Researcher: The target is an AcrIC5-like domain-containing protein: MKRFNEEFEINQDLMDTIASYMDDDKREHVHFELAPCTCEEFIRRYLELDPDFEDLLYQEFGIEV

The starting nanobody, numbered sequentially, is: QVQLQESGGGLVQAGGSLRLSCAASGSSISDNLLGWYRQAPGKQRELVAAIRRSGNPIYANSVKGRFTISRDNAANTVYLQMNSLKPEDTAVYYCNVIRIKGLGDADNYWGQGTQVTVSS

Predicted structure:
Amino acid sequence: MKRFNEEFEINQDLMDTIASYMDDDKREHVHFELAPCTCEEFIRRYLELDPDFEDLLYQEFGIEV
Amino acid sequence: QVQLQESGGGLVQAGGSLRLSCAASGSSISDNLLGWYRQAPGKQRELVAAIRRSGNPIYANSVKGRFTISRDNAANTVYLQMNSLKPEDTAVYYCNVIRIKGLGDADNYWGQGTQVTVSS
């Protein structure tokens, strides 16, 4: 099980893939709210708007937040 | 790289209307997130309205039903129609363009601001 924020800040292909699973409207909402910010800050805020995405991170990517 | 020019601000009576425009130059805004922010004296800058690349808007609760954001990608311009204005809407209004480069990674471009003053 990979801990969040170990390899993910430097792996652009992984981050792009994770972004592709996000709801477009919620992802852009977080960009208006926080950007620029770290990937960790972004994902933690996104999960507040889309709590079910935490299960997707675990199931699809093996990531535990 | 993107230059933003706001217009349409001014003094208006309560209950009146104004239409703000923000013309962008230097590059196309069609792939960008667009927004209007405002800042009243002694307060932090706050989001008023934003429009996603899809065209789906976001509004602050205080302006819902009164303000309408729109984009015209062919004219490279974003608008804010402000109806039923109240004295608490008095602020400097700023145009914002966000170019998304990745999760949390964005360039923000701001206009110089235009004053809106609503008299009671």

Modeller: Every structure here is predicted, and every effect comes from comparing computed interfaces rather than from measurement.

Researcher: Binder I100 rests on target H31, and binder L103 on target A19, M22, R27, F42 and I43. Suppose someone swaps in I100F+L103G. Would that upgrade predicted binding?

Modeller: No, it is a large downgrade, with no reliable bound structure. Losing leucine's mostly hydrophobic contacts is a plausible cause, though the bulkier phenylalanine may contribute.

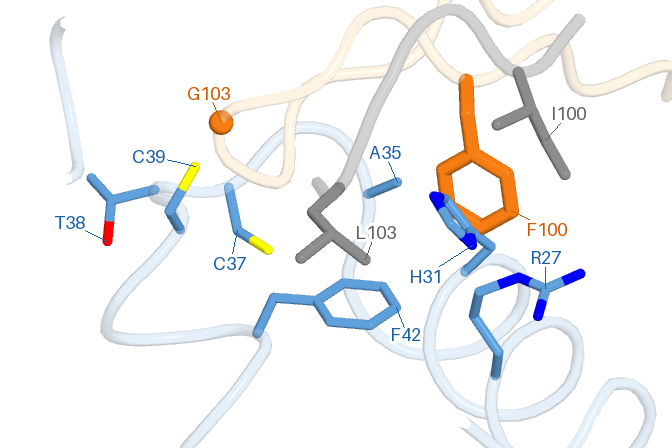
I100F+L103G on the earlier pose, with old side chains gray, new ones orange and target residues, including R27, H31 and F42, blue. Here and below, any dashes link polar atoms that lie close in one sampled model; the text follows the consensus of the predictions, so the two can differ.

Researcher: In CDR2, R52 forms a salt bridge with target D25, and R53 with target E28. Does R52E+R53M reduce predicted affinity?

Modeller: Yes, sharply, and no convincing complex emerges. The pair removes two positive charges and adds a negative one beside an acidic patch, probably turning attraction into repulsion.

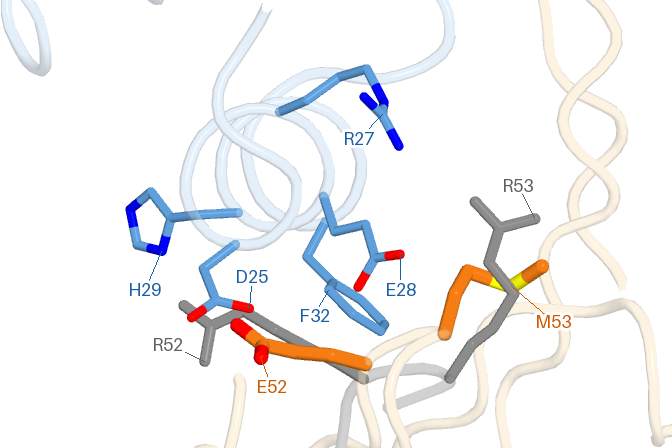
R52E+R53M beside target D25, R27 and E28.

Researcher: In CDR3, I98 touches target F32, and I100 target H31. Is the I98L+I100V candidate predicted to bind less well than our reference, the starting design?

Modeller: No, better, and it becomes the reference. L98 reaches both target H31 and F32, while V100 keeps H31. Binder L103 adds target C39, though binder Y37 loses its hydrogen bond to F32's backbone. The reshaped hydrophobic pair may fit the two rings better.

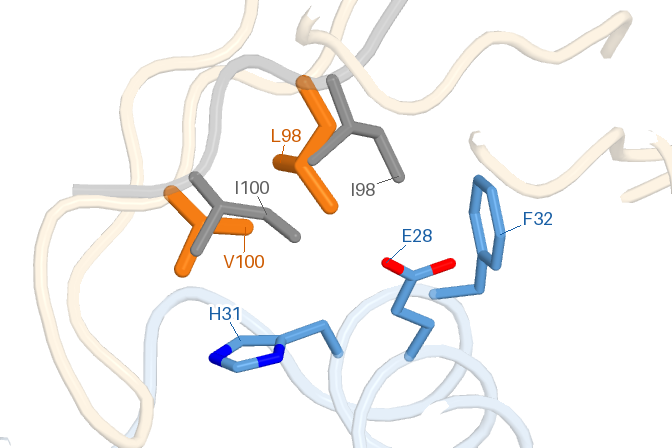
I98L+I100V with target E28, H31 and F32.

Researcher: Binder N108 grazes target A35 and P36. Will the target be bound less tightly after N108P?

Modeller: No, about equally tightly in the prediction, so the reference stays. P108 only brushes target P36. Binder Y37 regains its hydrogen bond while binder L98 loses target F32, changes that may offset each other.

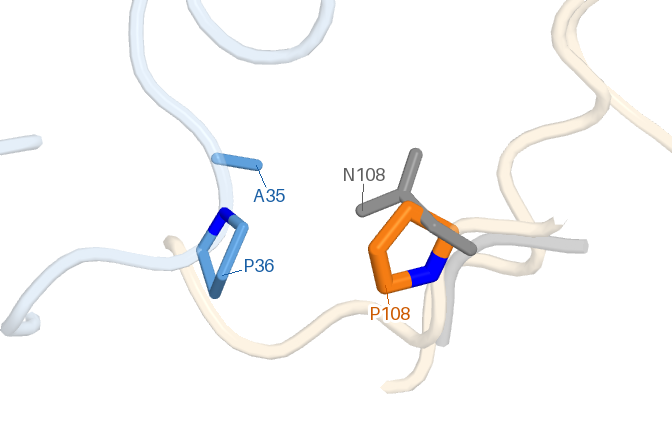
N108P near target A35 and P36.

Researcher: I58 in CDR2 lies against target H29 and F32. Up, down or flat: predicted binding after I58S?

Modeller: Far down. Serine makes no lasting contact with the target, and is probably too short and polar to cover those rings.

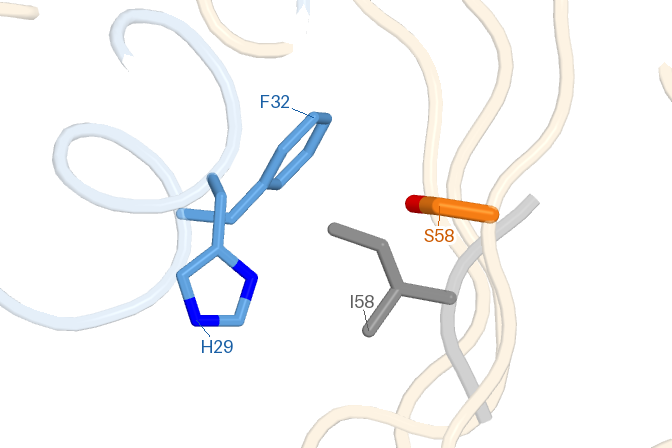
I58S with target H29 and F32.

Researcher: I29 in CDR1 has no stable target contact, and binder N108 still skims target A35 and P36. Does I29V+N108P cost us any binding?

Modeller: No, it gains predicted binding and becomes the reference. P108 now sits against target P36, binder L33 adds target H31, and binder Y37 bonds to target F32's backbone again. Since N108P alone is neutral, I29V appears to matter, alone or with proline. V29 makes no steady contact either, so its role is unexplained.

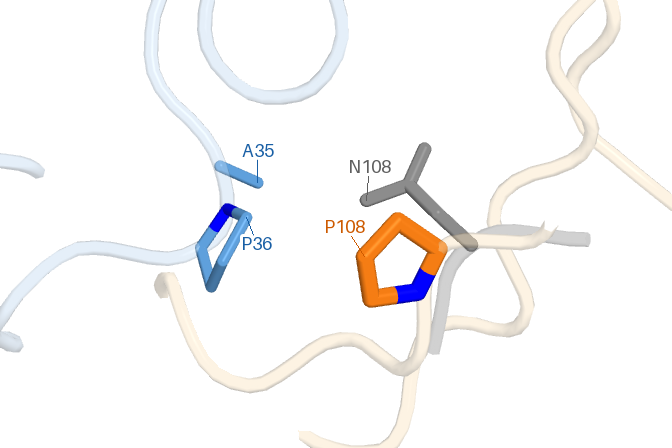
N108P beside target A35 and P36.

Researcher: Binder K101 brushes target Q12, and the backbone of binder G104 hydrogen-bonds to target H31 and C37. Suppose we take K101I+G104D. Would that be an upgrade?

Modeller: No, a steep predicted downgrade, with no dependable binding position. Aspartate may crowd a spot where glycine lets the backbone approach closely, but its effect cannot be separated from K101I's.

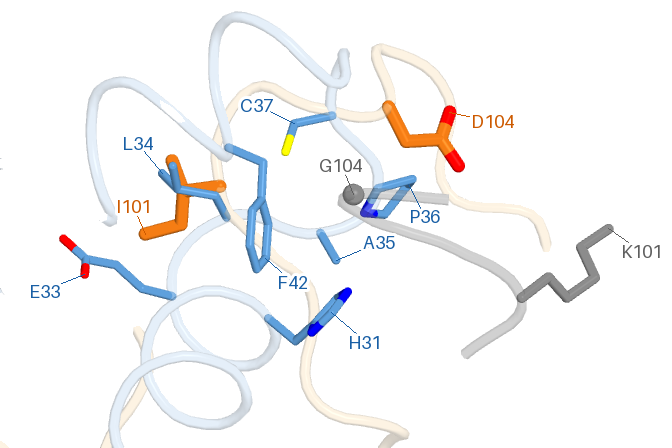
K101I+G104D on the earlier pose, near target H31, P36 and C37.

Researcher: Binder R52 pairs with target D25 and leans on E28, while binder G104 holds target H31 and C37. Does R52M+G104S reduce predicted affinity?

Modeller: Yes, it reduces it. M52 touches both acidic residues but cannot form a salt bridge. S104 hydrogen-bonds to target Q12 and D16 instead and touches M15, while binder V100 and G102 lose target H31. The loop seems to shift, and its new bonds apparently fail to repay the combined losses.

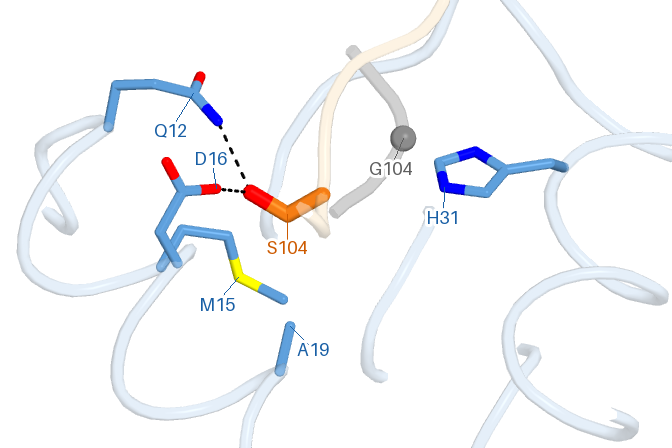
G104S with the old binder laid onto the new pose, near target Q12, M15, D16 and H31.

Researcher: Take binder G104 alone, with its bonds to target H31 and C37. Is G104A predicted to bind less well than the reference?

Modeller: Yes, far less well, and the binder cannot be placed with confidence. One methyl group is enough, suggesting that the site lacks room or needs a backbone shape that glycine adopts most easily.

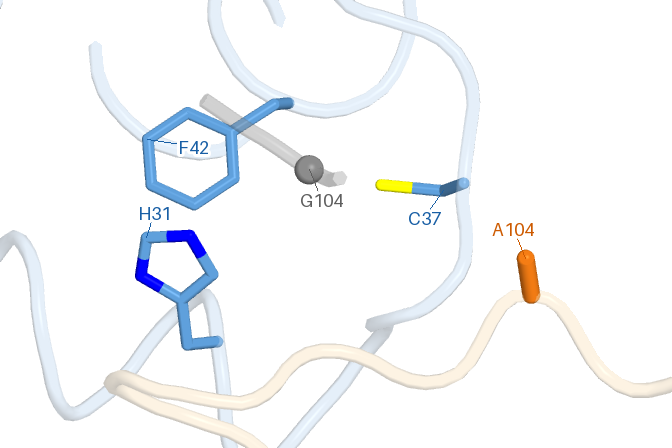
G104A on the earlier pose, with target H31, C37 and F42.

Researcher: A50 in CDR2 touches target F32, and binder G104 bonds to target H31 and C37. Will the target be held less tightly after A50F+G104K?

Modeller: Yes, much less tightly by prediction, with no trustworthy complex. Losing glycine could suffice, so this says little about phenylalanine at binder position 50.

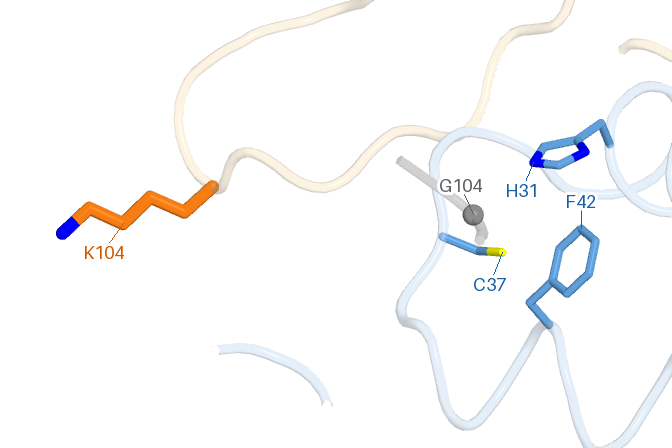
G104K on the earlier pose, beside target H31, C37 and F42.

Researcher: L33 in CDR1 contacts target E28, H31 and F32, sharing F32 with binder A50. Up, down or flat: modelled binding after L33Y+A50S?

Modeller: Down a long way, with no reliable arrangement of the partners. Tyrosine may be too large, or serine too polar against the target's ring; neither is isolated here.

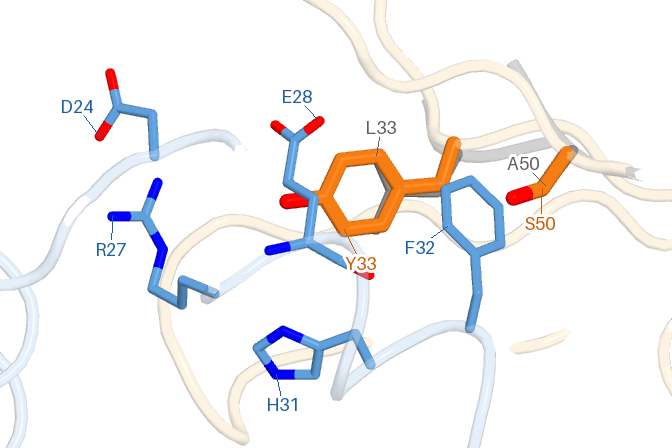
L33Y+A50S on the earlier pose, near target E28, H31 and F32.

Researcher: Binder I58 covers target H29 and F32. Does I58L cost anything in binding?

Modeller: No, predicted binding improves, and this becomes the reference. L58 touches the same two residues, so the contacts alone don't explain the gain. Taken with I58S, it suggests that hydrophobic bulk matters here and leucine's branching fits better.

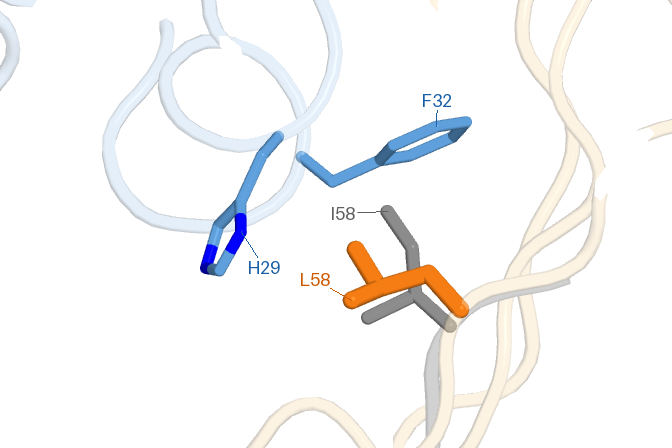
I58L against target H29 and F32.

Researcher: In this reference, binder G104 still bonds to target H31 and C37. Suppose G104A goes in now. Is that an upgrade?

Modeller: No, again a large predicted downgrade without a credible bound structure. The gain at binder position 58 apparently does nothing to relax this loop's need for glycine.

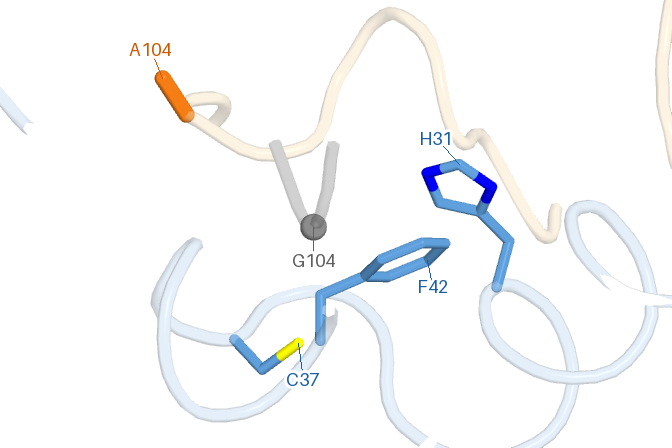
G104A overlaid on the earlier pose, near target H31, C37 and F42.

Researcher: Binder A50 meets target F32, and binder V100 meets target H31. Does A50I+V100K lower expected affinity?

Modeller: Yes, greatly, and the binder's placement becomes uncertain. Isoleucine may overfill the space beside target F32, or lysine may bring charge into a contact suited to hydrophobic side chains.

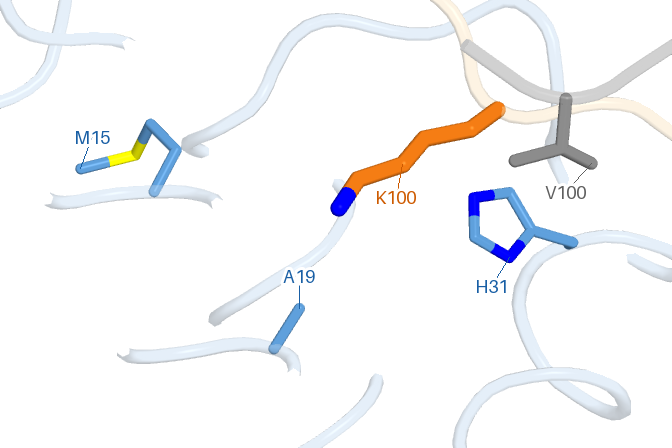
V100K on the earlier pose, with target M15, A19 and H31.

Researcher: R99 in CDR3 has no persistent target contact. Does the R99V candidate bind less well than the reference?

Modeller: No, about as well in the prediction, and the reference is unchanged. Valine doesn't engage the target either, which probably explains why removing this charge matters so little.

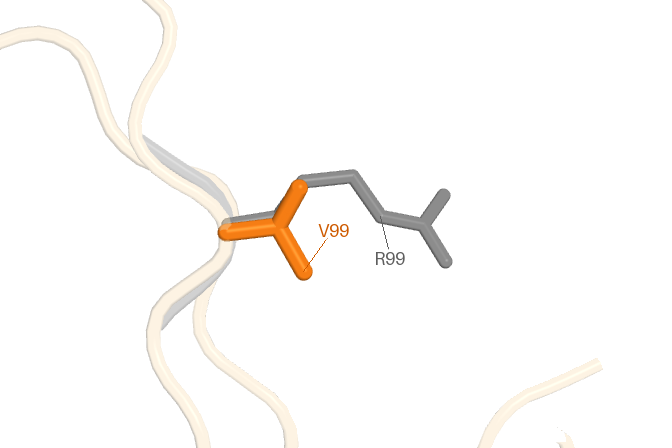
R99V, with no target residue close enough to draw.

Researcher: Binder L33 now touches target E28 and F32, and binder L103 nestles among target A19, M22, R27, C39, F42 and I43. Will binding be less tight after L33T+L103I?

Modeller: Yes, it is predicted to be far less tight. T33 keeps target F32 and hydrogen-bonds to E28, while I103 trades target R27 and I43 for M15. Binder R52 loses its salt bridge, and binder L58 loses target F32. Both new side chains branch near the backbone, which may shift how the binder sits.

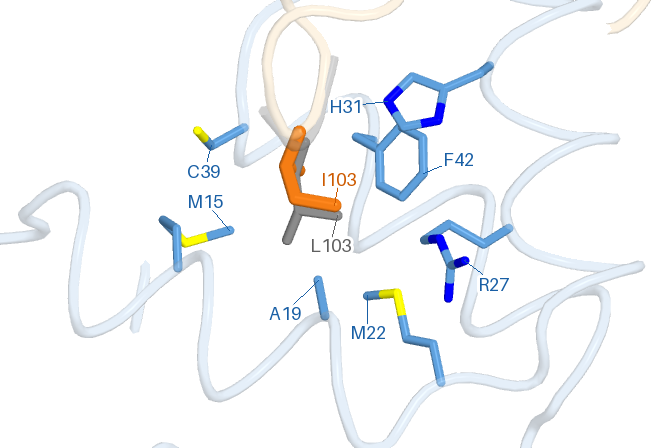
L103I among target M15, A19, M22, C39 and F42.

Researcher: Consider binder L33 alone, against target E28 and F32. Up, down or flat: predicted binding after L33E?

Modeller: Sharply down. E33 keeps those contacts and hydrogen-bonds to target H31, but puts its negative charge beside target E28. Binder G104 loses its own bond to H31, and binder L103 exchanges target R27 for M15 and I18. Repulsion probably outweighs the added bond.

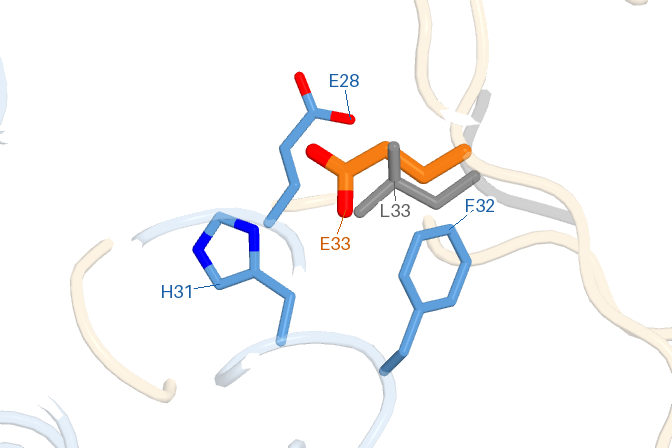
L33E beside target E28, H31 and F32.

Researcher: Binder L98 lies on target H31 and F32, and binder L103 occupies the pocket around target M22 and F42. Does L98D+L103F cost us binding?

Modeller: Yes, much predicted binding is lost, and no well-defined complex remains. Burying aspartate against the rings is probably costly, and phenylalanine may not fit the pocket. Either could be responsible.

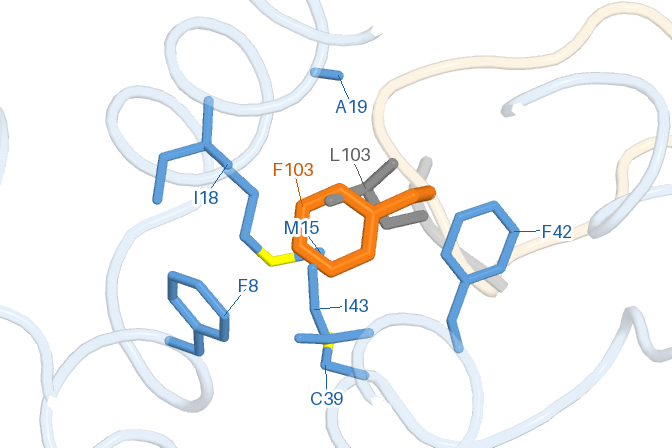
L103F among target M15, A19, C39, F42 and I43.

Researcher: Binder A106 lightly contacts target A35 and P36. Suppose someone swaps in A106V. Would that be an upgrade?

Modeller: No, more of a wash in the prediction, so it is not carried forward. Valine rests more fully on both residues, but extra contact with this target loop seems to add little.

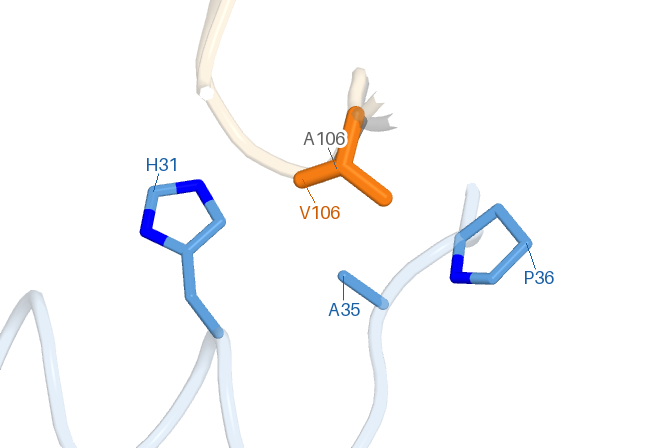
A106V near target H31, A35 and P36.

Researcher: Which design comes out best overall?

Modeller: The one carrying I29V+I58L+I98L+I100V+N108P. It is predicted to bind far better than the start, with moderate confidence in its interface.

Its sequence is: QVQLQESGGGLVQAGGSLRLSCAASGSSVSDNLLGWYRQAPGKQRELVAAIRRSGNPLYANSVKGRFTISRDNAANTVYLQMNSLKPEDTAVYYCNVLRVKGLGDADPYWGQGTQVTVSS

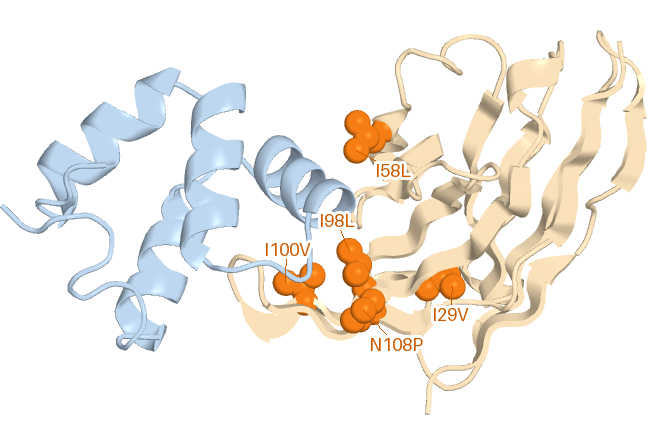
The final complex, with the target pale blue, the binder pale orange and side chains that differ from the start as orange spheres.

Researcher: What does this target want from a binder?

Modeller: The predictions favor aliphatic side chains around target H29, H31 and F32: leucine at binder positions 33, 58 and 98, alanine at 50 and valine at 100. In CDR3 they favor L103 in the largely hydrophobic pocket and glycine at 104, whose backbone bonds to target H31 and C37. They also favor keeping binder R52 and R53 opposite target D25 and E28, and adding binder P108 together with V29.

Single substitutions argue against a negative charge at binder position 33, a small polar residue at 58 and even a methyl group at 104. Paired substitutions suggest, less directly, avoiding bulk at 50, charge at 98 or 100, and replacing L103. The predicted gains come mostly from small changes in hydrophobic shape that preserve the salt bridges and CDR3's backbone hydrogen bonds.